This site posed a mixed chemical problem: an exposed strand edge offered backbone hydrogen bonds between greasy side chains, while a nearby helical face combined charged, polar and hydrophobic groups. A binder had to suit both surfaces at once.

The target was an autoinducer binding domain-containing protein from Yoonia sp.: MDSAKFNLTSALSEFKDRSISGYAMGLQISFTTPTYFFQSYPRPWLEHYSKNGLLVQDPTVSWCFENIGVRRWSDIDDPAGVLAQAADYGMRYGFVYATTTAGSHSMSGFARPDREFSDKEIEELVARFEAMHVATADQAALDPEIVVQLQKMSIIVAHPAS

The starting design was an 82-residue minibinder: SDDDLTIDVSIYVNPFEEDDDEYEAFINAVANVRYKGKVYKVNTYVHKKVKKKFDDYDDMAEYYWNLVKDKLIEAIKEELGL

Co-folded model of the target and the binder:
């Protein structure tokens, strides 16, 4: 009997431990809205990012909608200077990963202050993110308790036009 | 309906720091607006302490909408020149 229970907090802690400056993860994206969104970037950056509406100009978001796979931030054009600004908040180096396996779309970004992630570090983070992407692809197959936990740790609300 | 105006709203909440029953949160309300054949994307920002617990999704959605609606509507009007 498998007695192990999925522990979302432990899974997210593993991402945080490997990404020094934190992460942003959008799981199971429908059009432009993720079903689950997790973020642990530094609070001063998140405040700056939110106040200045940088989401609409963020080249890592655009890249992940247009591409699949891994891309280092240093290889992404940054015309609005979003990544240049992030460097001032301890987020000088990073990469993104976008995936459409299992028939759904998820994307993530990971940051650190000191150096580029090595290829091995990227592989480990990607494998962990891919596992979470696959595990969350069929919400009906998830334990209802896990779905509630996922929703409570990230709140995204969409309202229809009217 | 009216081909002059449609508004599609998403609210993004990033909670921080715990007190007993509240988070502090950075909240962005983003409106995708189609008005007289043009498309606009309008963003507003709110920093507030928010509830941790809701009875259901509809209560949560109404709660966040009420936190952002006045500011978002004003930002839309300004963007559209109304």
């Amino acid at each position: 009997m498998d007695s192990a229970k999925f522990n979302l907090t432990s899974a997210l802690s593993e991402f945080k431990d490997r990404s020094i400056s934190g992460y942003a993860m959008g799981l199971q994206i429908s059009f432009t809205t993720p079903t689950y969104f997790f973020q642990s970037y530094p609070r001063p950056w998140l405040e700056h990012y939110s106040k200045n509406g940088l989401l609409v100009q963020d080249p890592t978001v655009s890249w992940c909608f247009e591409n699949i796979g891994v891309r280092r931030w240093s290889d992404i054009d940054d015309p609005a200077g979003v990544l240049a600004q992030a460097a001032d908040y301890g987020m000088r180096y990073g990469f993104v990963y976008a995936t459409t396996t299992a028939g759904s779309h998820s994307m993530s970004g990971f940051a650190r202050p000191d150096r580029e992630f090595s290829d091995k570090e990227i592989e480990e983070l990607v494998a962990r993110f891919e596992a979470m992407h696959v595990a969350t692809a069929d919400q009906a197959a998830l334990d209802p308790e896990i779905v509630v936990q996922l929703q409570k740790m990230s709140i995204i609300v969409a309202h229809p036009a009217s | 309906s009216d081909d002059d105006l449609t508004i599609d709203v998403s609210i993004y909440v990033n909670p921080f720091e715990e007190d007993d029953d509240e988070y502090e949160a950075f909240i962005n309300a983003v409106a995708n607006v189609r008005y007289k054949g043009k498309v606009y994307k309008v963003n507003t920002y709110v920093h507030k302490k928010v509830k941790k617990k809701f009875d259901d999704y509809d209560d949560m959605a109404e709660y966040y909408w009420n936190l952002v609606k006045d500011k978002l509507i004003e930002a839309i009007k300004e963007e559209l020149g109304l």

All structures and outcomes here were computed, and none was confirmed by experiment. Binder residues are spelled out below, and the target's carry three-letter names.

The first design changed valine 9 to proline and tyrosine 12 to isoleucine, both in the binder's first strand. The valine had grazed Ala158 and His159, and the tyrosine had rested on Leu55. Predicted binding after these replacements was much stronger, and this became the working design. The pose shifted, setting the proline against His159 and the isoleucine among Phe37, Ile155 and Ile156. A branched aliphatic side chain plausibly suited that greasy patch, though neither replacement was tested alone.

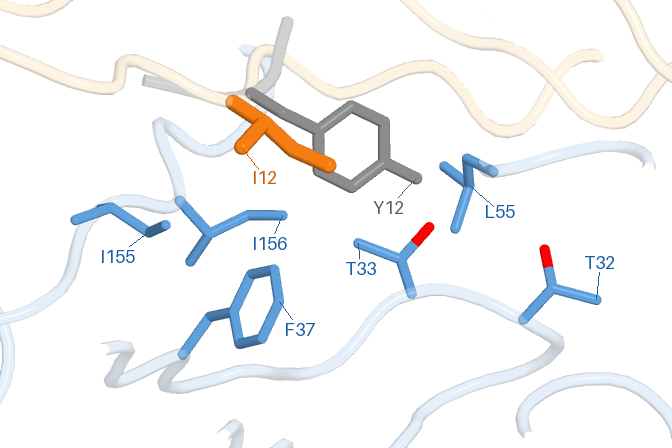
Tyrosine 12 to isoleucine near Phe37, Leu55, Ile155 and Ile156, with the old side chain gray, the new one orange and target residues blue. Each close-up shows one of several predicted models, with close polar atoms joined by dashes; the description keeps to bonds found in a majority of the models.

Next came phenylalanine 26 to leucine in the second strand and asparagine 43 to tyrosine in the third. The phenylalanine had lain against Glu47 and Lys51, while the asparagine had brushed Gly53 and Val56. Set against the working design, the variant was predicted to bind more weakly. The leucine met Leu46 and Glu47, and the tyrosine hydrogen-bonded to the Ser50 backbone, a bond that asparagine 28 lost. The tyrosine seemed to have displaced an existing contact.

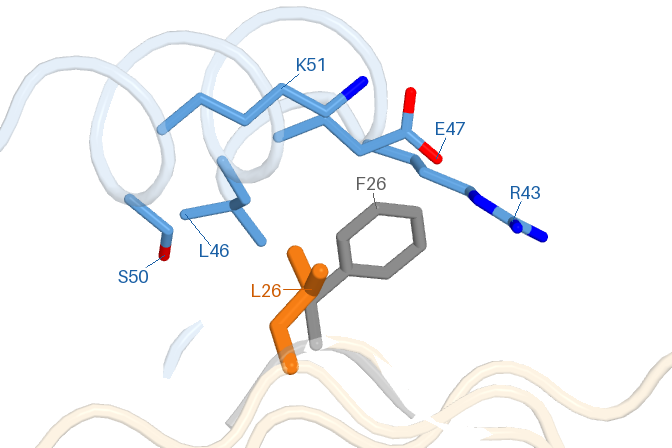
Phenylalanine 26 to leucine beside Leu46, Glu47 and Lys51.

Asparagine 43 to tyrosine was then paired with isoleucine 11 to leucine, where the backbone had bonded to Val157. The prediction was that these replacements might leave the binder far less potent. The leucine paired with Ala158 instead, and the tyrosine again took the Ser50 backbone from asparagine 28. These exchanges did not explain so large a drop.

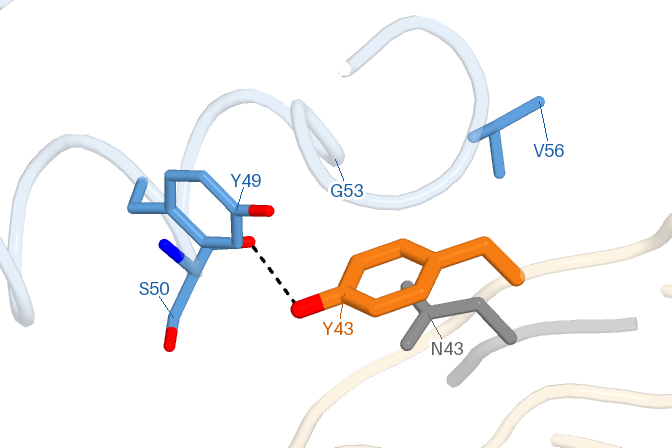
Asparagine 43 to tyrosine near Ser50, Gly53 and Val56.

Isoleucine 12 to alanine and glutamate 18 to arginine altered the contact with Phe37, Ile155 and Ile156 and a salt bridge to Arg43. Under these replacements, predicted affinity fell sharply. No reliable pose emerged, but losing hydrophobic bulk was one plausible cause.

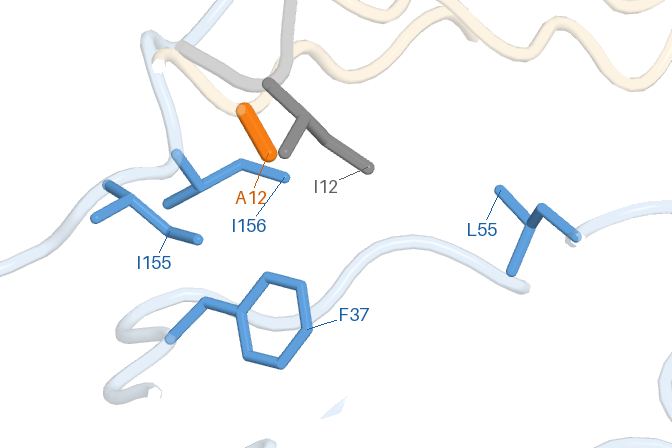
Isoleucine 12 to alanine, laid onto the earlier pose, near Phe37, Ile155 and Ile156.

Serine 10 to asparagine came with valine 13 to isoleucine. The serine had skimmed Thr33, Ile156 and Val157, and the valine's backbone had paired with Ile155. Once both were made, the modelled grip was far looser. The asparagine bonded to Thr32 and Thr33, and the strand pairing slid by one residue, to Ile156 and Ala158. The contacts gave no clear reason for the loss.

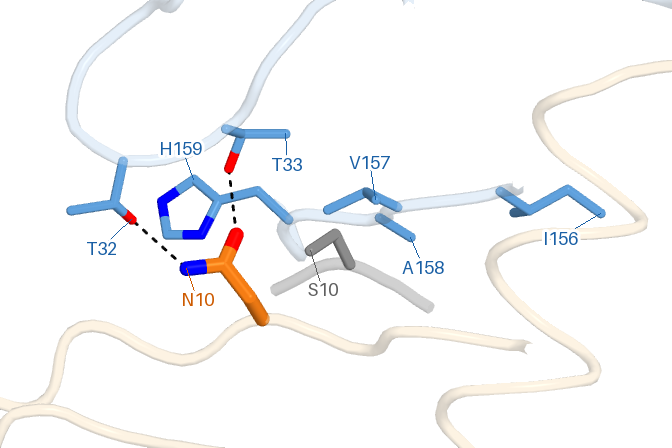
Serine 10 to asparagine beside Thr32 and Thr33.

Isoleucine 11 to leucine returned with proline 15 to glutamate. The isoleucine had paired with Val157, and the proline had only grazed Ile155. These replacements strongly favored predicted binding and were carried into the working design. The leucine paired with and packed against Ala158, aspartate 8 and proline 9 bonded to His159, and the proline also met Pro160. Since the glutamate hardly touched the target, removing proline 15 may have freed the strand to settle in this register, although its share could not be isolated.

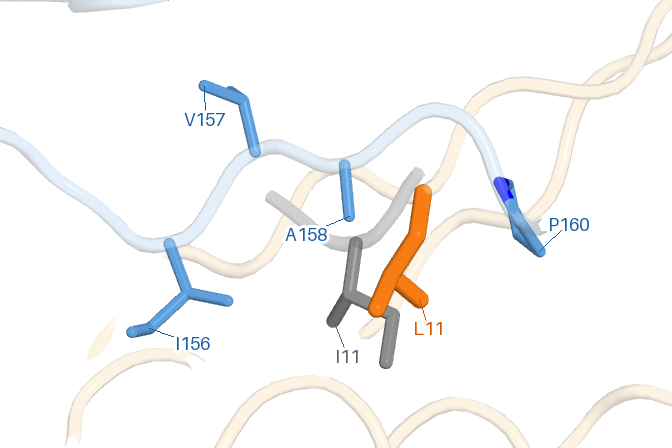
Isoleucine 11 to leucine near Val157, Ala158 and Pro160.

The following design combined serine 10 to threonine with asparagine 43 to tyrosine. The serine now bonded to Thr32 and Thr33, and the asparagine packed on Gly53 and Val56. Predicted binding afterwards was about the same, so the working design stayed. The threonine kept the Thr33 bond, and the tyrosine replaced asparagine 28 at the Ser50 backbone, apparently an even trade here.

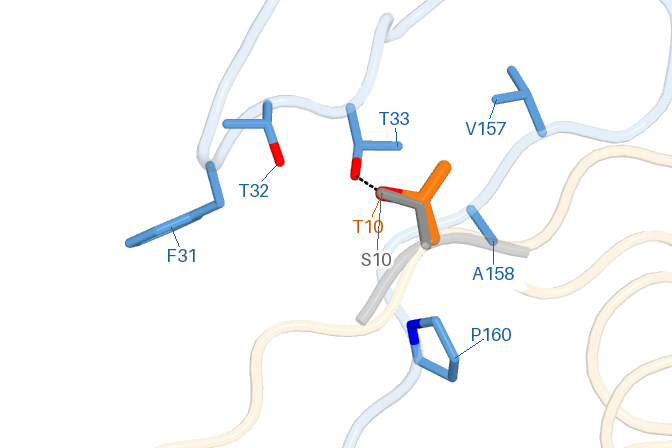
Serine 10 to threonine beside Thr32 and Thr33.

Aspartate 8 to tryptophan was tried with glutamate 18 to arginine. The aspartate had bonded to Thr32 and His159, and the glutamate to Arg43. Variant and working design were predicted to bind about equally. The tryptophan spread over Ser30, Phe31 and His159 and bonded to Thr32 and Thr33. The arginine found no steady partner, but glutamate 24 took up the Arg43 salt bridge, perhaps compensating.

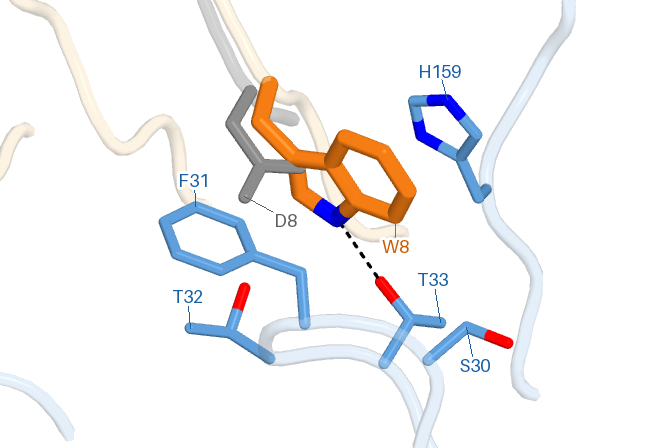
Aspartate 8 to tryptophan near Ser30, Phe31 and His159.

Valine 30 to tyrosine, in the second strand, accompanied tyrosine 64 to glutamine, in the helix. The valine had packed on Leu55 and Val56, and the tyrosine on Ile156. The pair was expected to make the binder much less potent. The new tyrosine reached only Leu55, the glutamine left Ile156, and the first strand lost its His159 and Pro160 contacts. Poorer hydrophobic packing probably unsettled the strand.

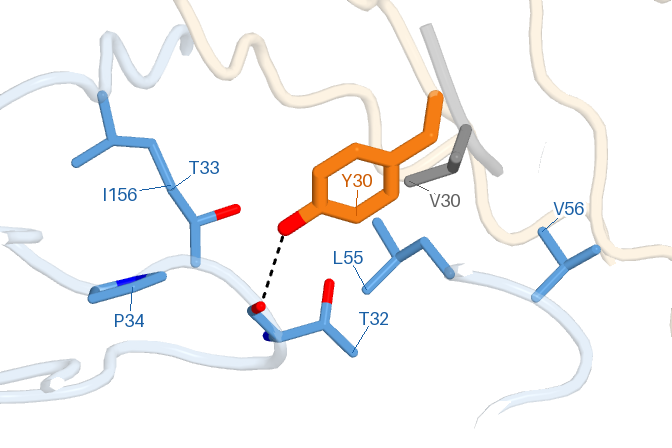
Valine 30 to tyrosine near Leu55 and Val56.

Asparagine 14 to glutamine and glutamate 15 to aspartate changed a hydrogen-bond partner of Gln39 and a faint contact of Ile156. Under these replacements, computed affinity held steady. The glutamine only brushed Gln39, Leu46 and Ile155, and the aspartate made no lasting contact, suggesting that the Gln39 bond was dispensable.

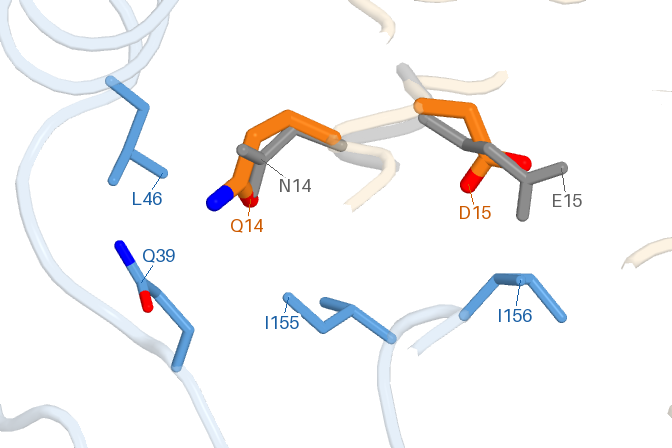
Asparagine 14 to glutamine and glutamate 15 to aspartate near Gln39, Leu46, Ile155 and Ile156.

Another design made asparagine 14 to aspartate and tyrosine 57 to methionine. The asparagine had bonded to Gln39, while the tyrosine, on the helix, had packed on Gln151 and Ile156 and bonded to the Ile155 and Val157 backbone. With both in place, the predicted grip loosened greatly. The pose was uncertain. Methionine has neither ring nor hydroxyl, a likely cost, though the new charge at 14 could also have mattered.

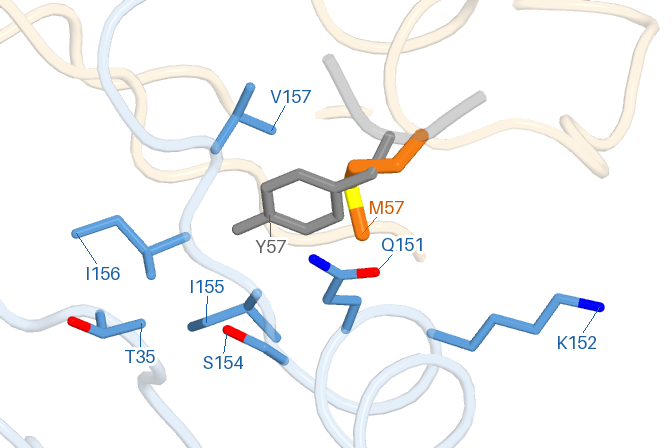
Tyrosine 57 to methionine near Gln151, Ile155, Ile156 and Val157.

Leucine 11 to aspartate was joined by isoleucine 27 to leucine. Leucine 11 had paired and packed with Ala158, whereas the isoleucine had scarcely reached Ser50. These replacements heavily disfavored predicted binding. No dependable pose was found, but a charged residue that forms strands poorly seemed ill suited to this edge.

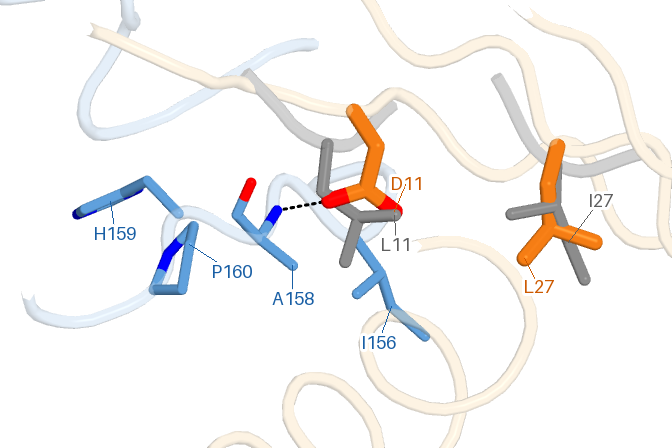
Leucine 11 to aspartate and isoleucine 27 to leucine, with Ile156, Ala158, His159 and Pro160 drawn.

Asparagine 28 to serine was combined with asparagine 43 to tyrosine. The former had bonded to both side chain and backbone of Ser50, and the latter had rested on Gly53 and Val56. Modelled binding after the change was essentially level. The serine kept the side-chain bond and the tyrosine supplied the backbone bond, apparently sharing one asparagine's job.

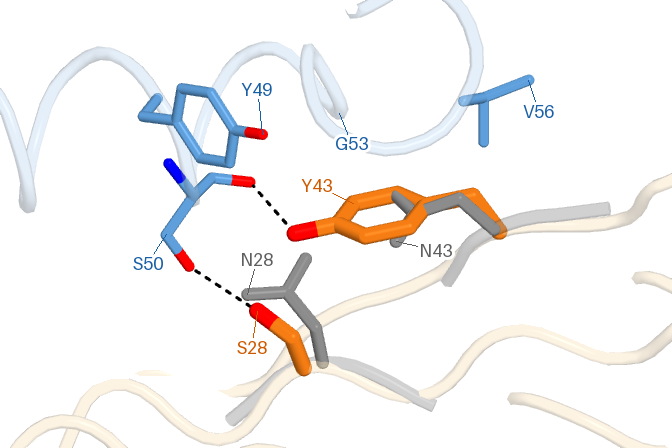
Asparagine 43 to tyrosine and asparagine 28 to serine near Ser50, Gly53 and Val56.

Leucine 11 to tryptophan and tyrosine 45 to tryptophan enlarged the residue on Ala158 and a third-strand residue lying on Ser50 and Lys51. Compared with the working design, the variant was predicted to bind far more weakly. Its pose could not be placed with confidence, and either indole may have been too bulky.

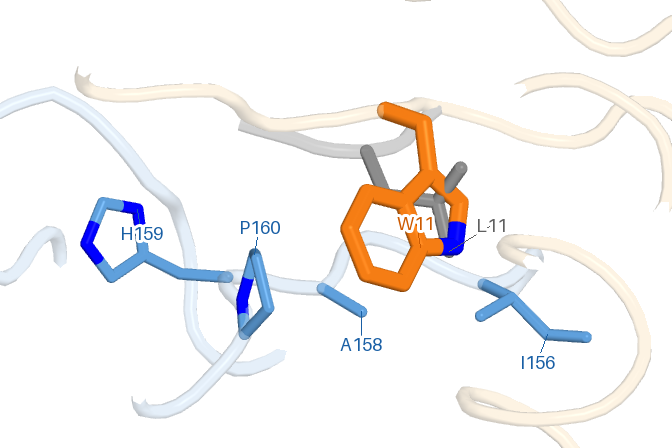
Leucine 11 to tryptophan near Ala158 and Pro160.

Glutamate 24 to proline came with asparagine 28 to aspartate. The glutamate had grazed Arg43, and the asparagine had held Ser50 by side chain and backbone. The changes were expected to render the binder far less potent. The proline packed on Arg43, and the aspartate kept the Ser50 side chain but lost its backbone, likely because a carboxylate cannot donate a hydrogen bond. Proline may also have distorted the second strand.

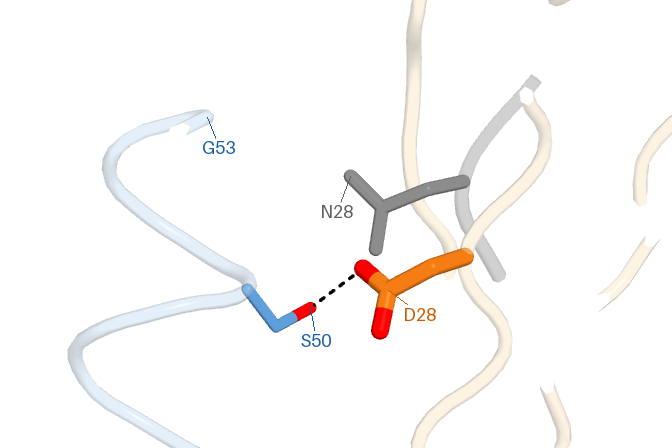
Asparagine 28 to aspartate beside Ser50 and Gly53.

The best design overall, predicted to bind far better than the start, carried valine 9 to proline, isoleucine 11 to leucine, tyrosine 12 to isoleucine and proline 15 to glutamate: SDDDLTIDPSLIVNEFEEDDDEYEAFINAVANVRYKGKVYKVNTYVHKKVKKKFDDYDDMAEYYWNLVKDKLIEAIKEELGL

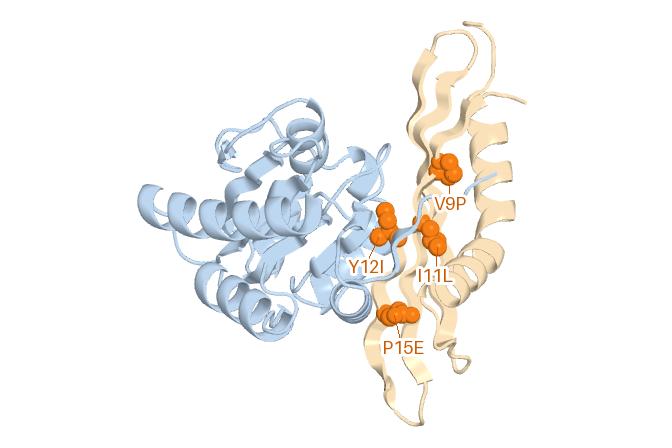
The final complex, with the target pale blue, the binder pale orange and changed side chains as orange spheres.

The predictions favored a binder strand paired along Ile156 to His159, with proline at 9, a small hydroxyl at 10, leucine at 11, branched aliphatics at 12 and 13, and an acidic residue in place of proline at 15. They favored keeping tyrosines 57 and 64 over Ile156, valine 30 on Leu55 and Val56, phenylalanine 26 and tyrosine 45 against the helical face, and a hydrogen-bond donor for the Ser50 backbone. Positions 8 and 18 tolerated change together, and tyrosine at 43 never brought a gain. Because replacements came in pairs, the warnings remained provisional: avoid charge or great bulk at 11, alanine at 12, aspartate at 14 or 28, proline at 24, and loss of the helix tyrosines.